# Reshaping a nanobody against a PqqD family protein

The surface that this nanobody covered was mostly a stretch of β-strands on a PqqD family protein from an Acidobacteriota bacterium, with adjoining loops and a little helix. It offered aliphatic and aromatic side chains, bordered by polar and acidic ones.

Target sequence: MLESATPIPFEHVISTAFDQGEGVLVDLNSKQYYQLNETAMLVWTCLEKQEPLPEIINKMTEAYEVSSDRAAASVEKILKEFEAQRLVHSKA

Starting nanobody: QVQLVESGGGSVQAGGSLRLSCAASGQISSIRIMGWFRQAPGKEREGVAALSTSMGHPYYADSVKGRFTVSLDNAKNTVYLQMNSLKPEDTALYYCAAIMIIFHQGRPVGIEFYWGQGTQVTVSA

Residues are numbered sequentially along each chain, not by an antibody scheme. All structures and outcomes came from computer prediction, and none was confirmed by experiment.

At the start, the binder's CDR1 and CDR2 covered target E11, H12, I14 and T16, while CDR3 lay across target F18, V24, V26, K31 and Y33. Each mutant was compared with the parent sequence, meaning the best design up to that point. Changes always refer to the binder.

## The CDR2 tyrosine and the CDR3 loop

The first mutant was Y59G/I101R/F103Y. In CDR2, Y59 had rested against target E11, H12, I14 and L28; in CDR3, I101 had met target V24 and F103 target F18. The changes were predicted to leave binding about the same, and the parent sequence stayed. G59 only grazed the surface, Y103 lost steady contact and R101 reached target F18. The binder shifted and formed backbone hydrogen bonds with target E11 and L28, which may have offset the losses.

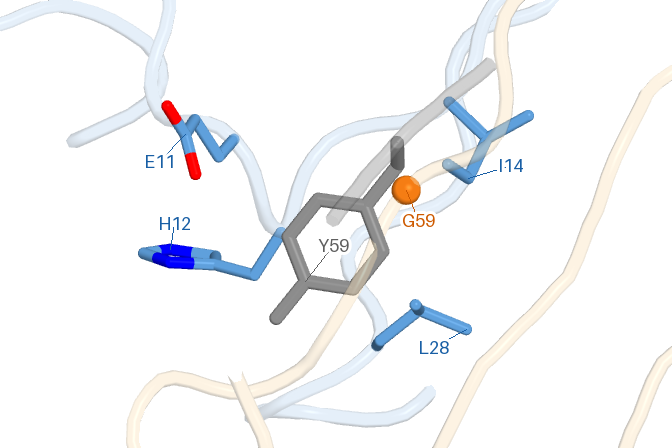
Y59G beside target E11, H12, I14 and L28, with the old side chain gray, the new one orange and target residues blue. In every panel, a dashed line is a polar contact in that particular model; the discussion ignores those that don't recur across predictions.

I101T/G110V/I111G altered three CDR3 residues: I101 by target V24, G110 with its backbone hydrogen bond to target Y33, and I111 against that same tyrosine. Introducing them was predicted to lower binding sharply. V110 touched target V24 and Y33 but lacked the hydrogen bond, and T101 and G111 hardly reached the target. Binder F103 and P108 also lost contacts, suggesting that the loop no longer sat properly.

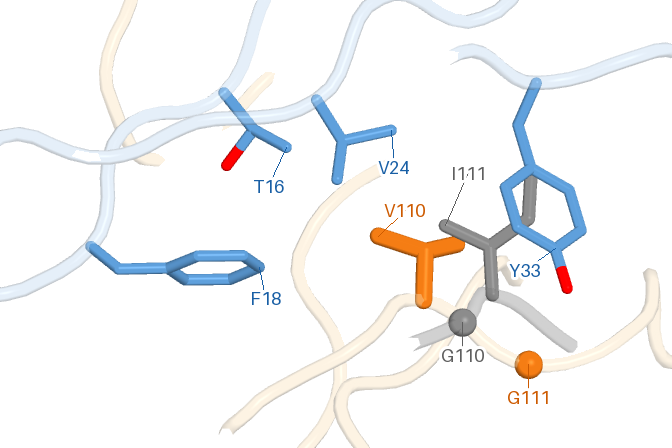
G110V and I111G near target F18, V24 and Y33, with the old binder laid onto the new pose.

In I101L/V109F/F113Q, the original CDR3 residues had met target V24, Y33 (through the backbone) and K31, respectively. This mutant's predicted affinity decreased. All three contacts survived, but framework W115 left target K31. Glutamine may have been a poorer cover than phenylalanine for the lysine's hydrocarbon stem, though no single change could be blamed.

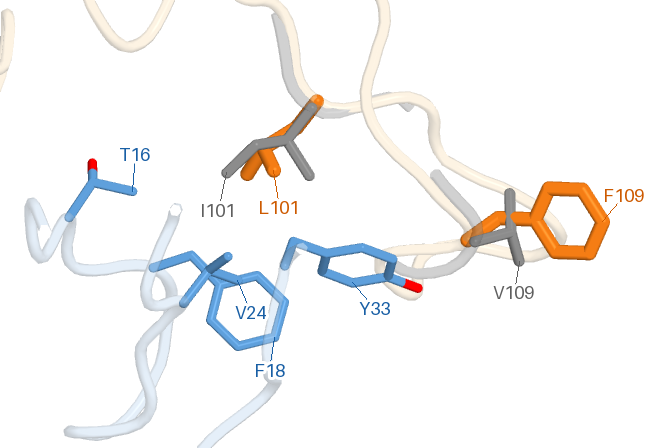
I101L and V109F near target F18, V24 and Y33.

Y59N/I101K replaced the tyrosine spanning target E11, H12, I14 and L28, and the isoleucine on target V24. The computed effect on binding was a reduction. N59 hydrogen-bonded to the backbone of target E11 and V13 and retained I14, while K101 moved to target F18. The pose shifted, and binder F103 and P108 lost contacts. Similar losses had been tolerated in the first mutant, so they were an incomplete explanation.

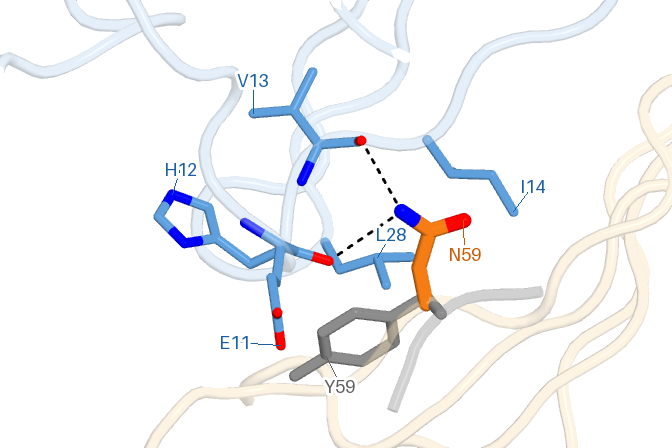
Y59N with target E11, H12, V13, I14 and L28.

## Around target T16, F18 and K31

R32S/F113I changed the CDR1 arginine lying against target T16 and the CDR3 phenylalanine against target K31. It was predicted to perform on a par with the parent sequence and was not adopted. S32 added a backbone hydrogen bond to target T16, which binder I33, S52 and S54 now also engaged. I113 held target K31, although binder I99 left target V26. Apparently neither the arginine nor the aromatic ring was indispensable.

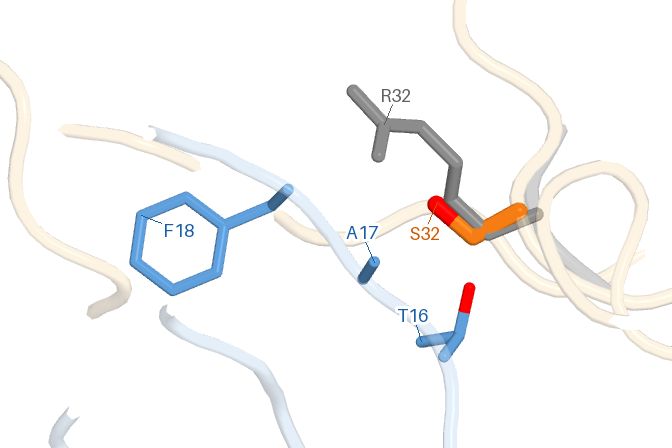
R32S beside target T16, A17 and F18.

Next came Y59E/F103W/F113Y, at residues that had covered the target's E11–I14 stretch, F18 and K31, respectively. Modelled binding got much worse. W103 and Y113 kept their partners, but E59 gave up target H12 and L28 and sat close to the negative charge of target E48. Repulsion on this acidic edge was a plausible contributor.

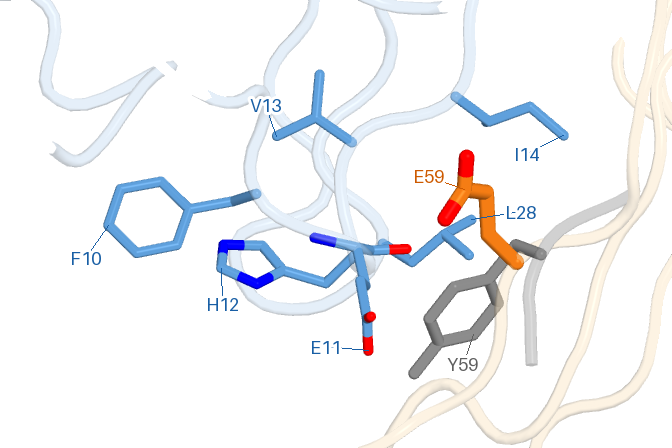
Y59E with target F10, E11, H12, I14 and L28.

S54R/H57V/Y59W lay entirely in CDR2, where S54 had brushed target T16, H57 had leaned on target E48, and Y59 had spanned E11, H12, I14 and L28. It was predicted to make a far poorer binder. V57 lost steady contact, yet R54 formed a salt bridge with target D19, and W59 kept the tyrosine's partners while hydrogen-bonding to the target's E11 backbone. These contacts did not explain the drop.

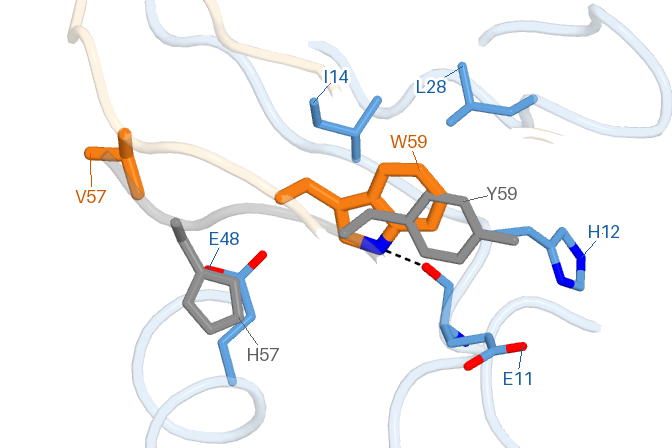
Y59W and H57V with target E11, H12, I14, L28 and E48.

S52G/I101L/G110W changed a CDR2 serine skimming target S15 and T16, the isoleucine on target V24, and the glycine bonded to target Y33. Introducing these was expected to lower binding greatly. G52 fell out of contact, L101 stayed on target V24, and W110 both kept the hydrogen bond and leaned on target Y33. Glycine permits backbone shapes that strain other residues, so the cost may have been within the loop.

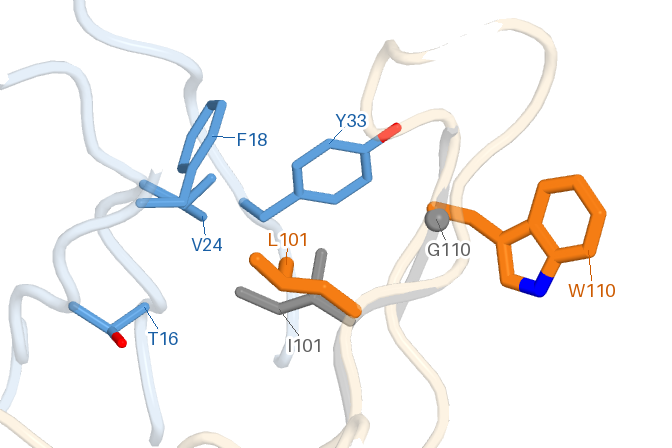
I101L and G110W near target F18, V24 and Y33.

Y59N/I101N/F113W revisited the residues facing the target's E11–I14 stretch, V24 and K31. Predicted affinity decreased steeply. N59 again bonded to the target backbone but left H12 and L28. N101 moved to target F18, and binder P108 also let go of target V24. W113 reached target V26 as well as K31, but this apparently did not make up for the nonpolar cover lost elsewhere.

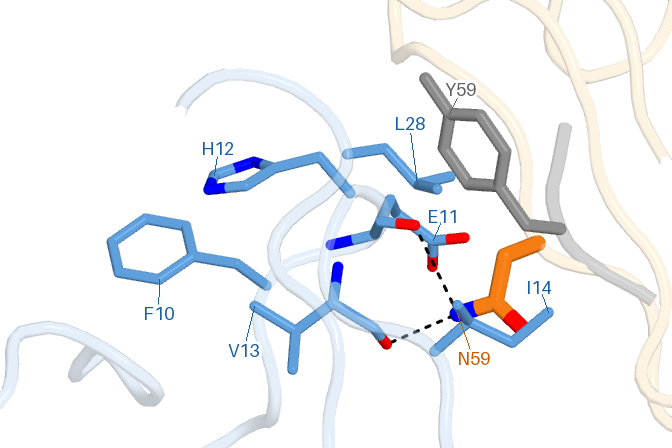
Y59N among target F10, E11, H12, V13, I14 and L28.

S54R/F103L replaced the serine at the fringe of target T16 and the phenylalanine on target F18. The predicted effect was neutral, so the parent sequence remained. R54 only brushed target T16, binder R32 gained a hydrogen bond to it, and L103 maintained contact with target F18. That target ring evidently did not require an aromatic partner.

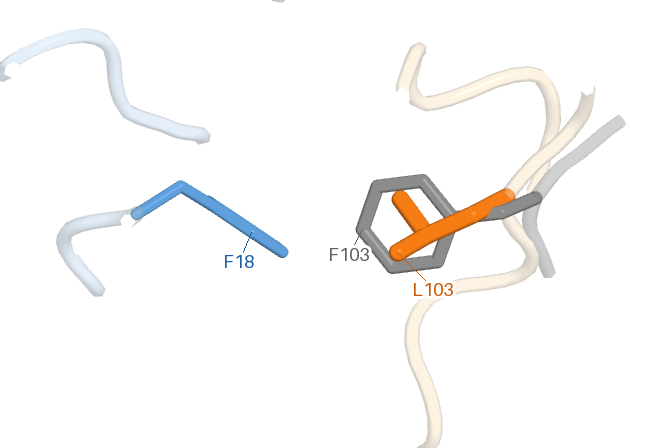
F103L next to target F18.

## The patch formed by target I14, V26 and L28

I33L/F113Y altered the CDR1 isoleucine lying across target I14 and V26, and the phenylalanine on target K31. This form was predicted to perform worse than the parent sequence. L33 kept both partners and added target T16, while Y113 stayed on target K31. No contact was lost, so the cause was unclear; leucine's different branching or tyrosine's hydroxyl may have fitted less well.

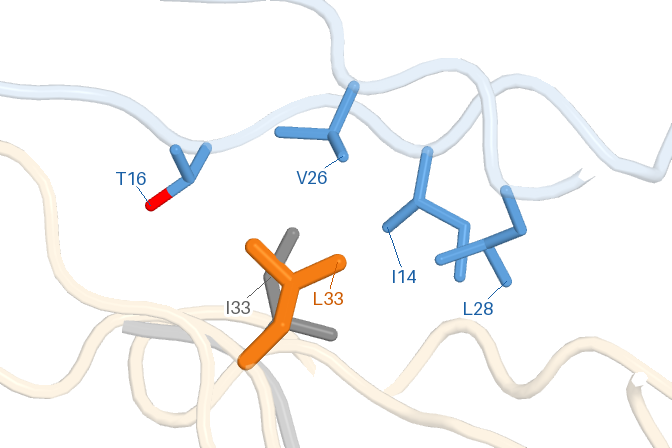
I33L with target I14, T16, V26 and L28.

With R32L/Y59W/F103Y, at residues that had touched target T16, the E11–I14 stretch and F18, computed binding got worse. L32 and W59 preserved the old contacts, and binder S54 gained hydrogen bonds to target T16 and A17. However, Y103 only skimmed target F18, and binder I101 and P108 both left target V24. A looser CDR3 may have outweighed the polar gains.

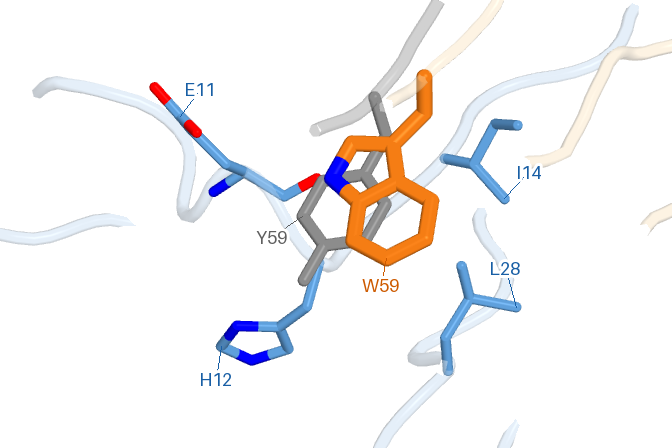
Y59W beside target E11, H12, I14 and L28.

I99V/M100T changed neighboring CDR3 residues, of which I99 had rested on target V26 and M100 had no steady contact. The pair was predicted to make a better binder and became the parent sequence. V99 still met target V26, and T100 remained off the interface. Binder F113 now reached target L28, and S54 hydrogen-bonded to target T16. The smaller side chains may have let the loops settle closer, though their separate effects were unknown.

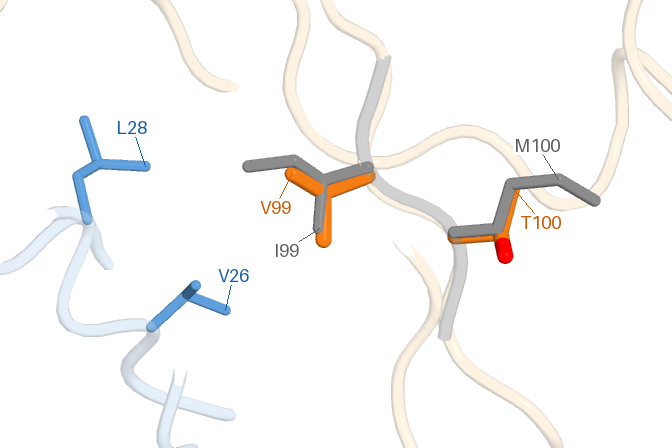
I99V and M100T near target V26 and L28.

## The target strands beneath CDR2 and CDR3

M55Q/G110W replaced a CDR2 methionine that grazed target S15 and the glycine bonded to target Y33. Introducing them was predicted to lower binding drastically. The binder could not be placed reliably, so no new contacts could be read. Tryptophan at 110 was a suspect, having already featured in a large decline, but M55Q could not be cleared.

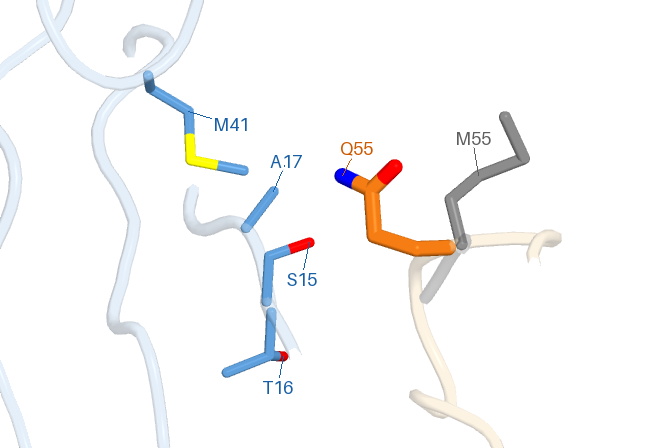
M55Q near target S15, T16, A17 and M41.

V99I/I111R/F113H restored isoleucine over target V26, and changed I111 on target Y33 and F113 on target V26, L28 and K31. Predicted affinity decreased greatly, and again the binding position was uncertain. Putting charged and polar groups on a largely nonpolar patch, with arginine near the target's lysine, was a plausible cause.

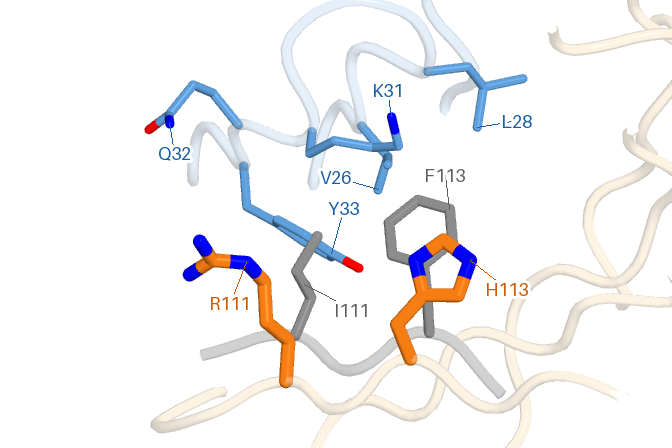
I111R and F113H near target V26, L28, K31 and Y33.

In A50L/S54T/G110S, CDR2's A50 had just reached target L28, S54 had hydrogen-bonded to target T16 and the A17 backbone, and G110 had bonded to target Y33. The modelled effect was a reduction in binding. L50 made fuller contact with target L28, and T54 retained the serine's bonds. S110 lost its hydrogen bond, however, and binder W115 left target K31. Even a small side chain at 110 may have disturbed CDR3.

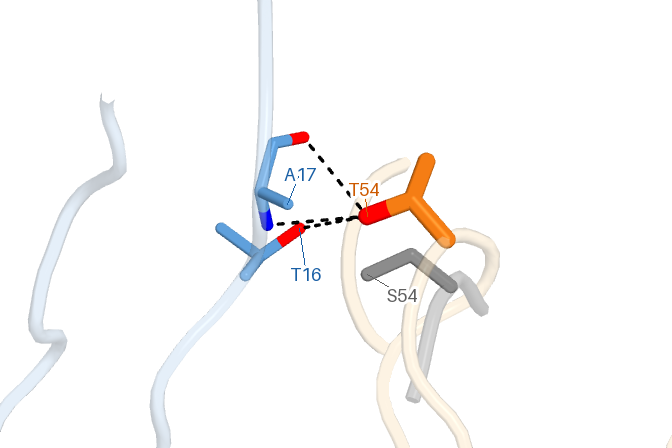
S54T with target T16 and A17.

S54N/H57S/I101V changed the serine bonded to target T16 and A17, the histidine on target E48 and the isoleucine on target V24. It was predicted to perform better than the parent sequence and replaced it. N54 kept the hydrogen bonds, S57 and V101 made no steady contact, and binder I111 gained target V26. Shedding bulk may have eased the fit, but the contacts did not single out a cause.

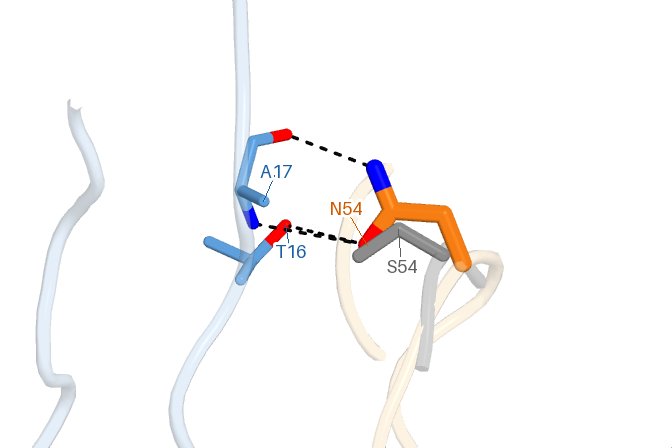
S54N with target T16 and A17.

## Target F18 and its acidic neighbors

For R32G/F103R/F113E, the old residues had rested on target T16, on F18, and on V26, L28 and K31, respectively. Predicted binding got far worse. G32 formed a backbone hydrogen bond to target T16 and R103 a salt bridge with target D19, but E113 had no steady partner. Binder P108, G110 and I111 also lost contacts. A carboxylate probably could not replace the ring on this nonpolar patch, despite the nearby target lysine.

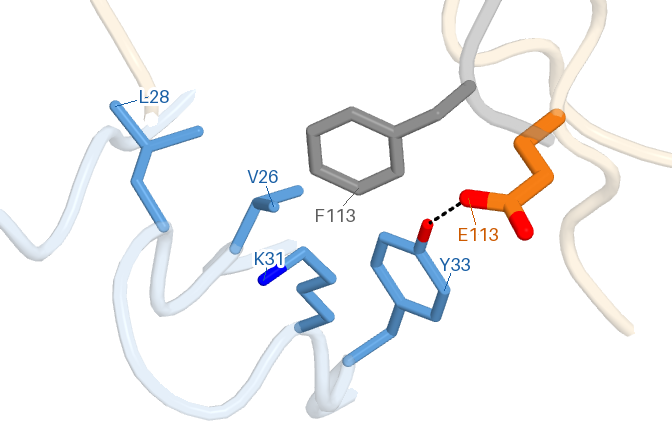
F113E near target V26, L28, K31 and Y33.

R32G/F103R/R107G changed the same residues on target T16 and F18, along with a CDR3 arginine that had no steady contact. It was predicted to make a better binder and became the parent sequence. G32 bonded to target T16 through its backbone, and binder I33 and S52 closed in on that threonine. R103 lay against target F18 and formed a salt bridge with target E22, while G107 stayed clear. Binder V99 left target V26, and P108 left target F18. The contrast with the previous mutant pointed to F113E as harmful, although R107G may also have helped.

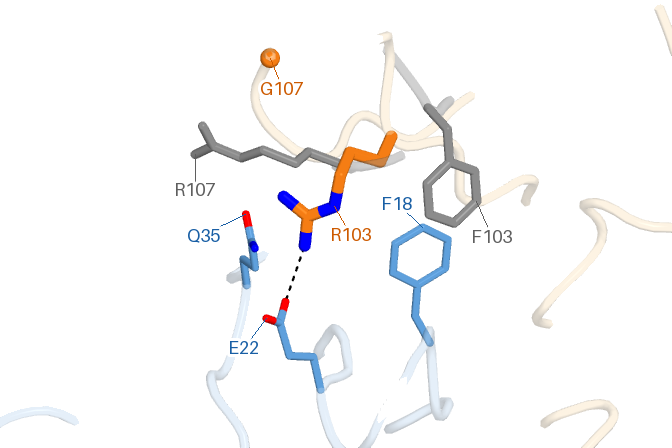
F103R and R107G with target F18, E22 and Q35.

## The assembled interface

That mutant was the best overall. It carried R32G/S54N/H57S/I99V/M100T/I101V/F103R/R107G, had a confidently modelled interface and was predicted to bind far better than the starting nanobody.

Final nanobody: QVQLVESGGGSVQAGGSLRLSCAASGQISSIGIMGWFRQAPGKEREGVAALSTNMGSPYYADSVKGRFTVSLDNAKNTVYLQMNSLKPEDTALYYCAAVTVIRHQGGPVGIEFYWGQGTQVTVSA

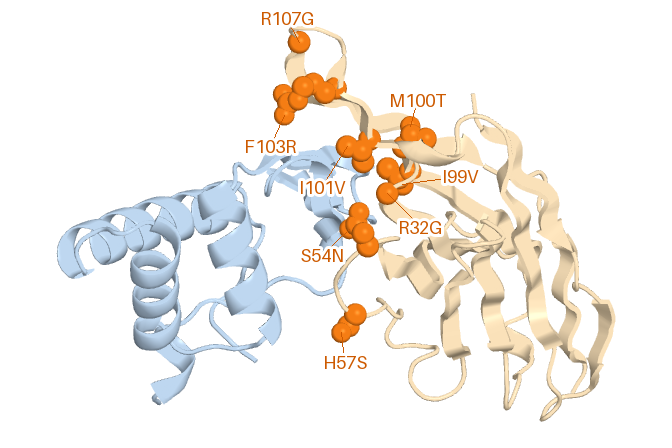
The final complex, with the target pale blue, the binder pale orange and side chains that differ from the start as orange spheres.

## What this target wants from a binder

The predictions favored nonpolar cover for target I14, V26, L28, Y33 and the stem of K31, supplied by binder I33, F37, Y59, I111, F113 and W115. At 113, phenylalanine or isoleucine appeared suitable, whereas every mutant with a polar or larger residue there was predicted to bind worse. No replacement of Y59 appeared in an improved design, although glycine was tolerated with a shifted pose.

Around target T16 and A17, the predictions favored small hydrogen-bonding partners: the backbone of binder G32 and the side chains of S52 and N54, with M55 lying alongside. At target F18, they favored a compact V101, which also reached target V24 in the final design, and an R103 able to touch the ring while pairing with target E22. Binder V109 held target Y33 through a backbone hydrogen bond.

They argued against replacing binder G110, putting an acidic residue at 59 or 113, and giving up the nonpolar side chain at 111. Because changes always came in groups, these preferences remained inferences. Extra contacts alone were a poor guide, and every predicted gain included trimming side chains.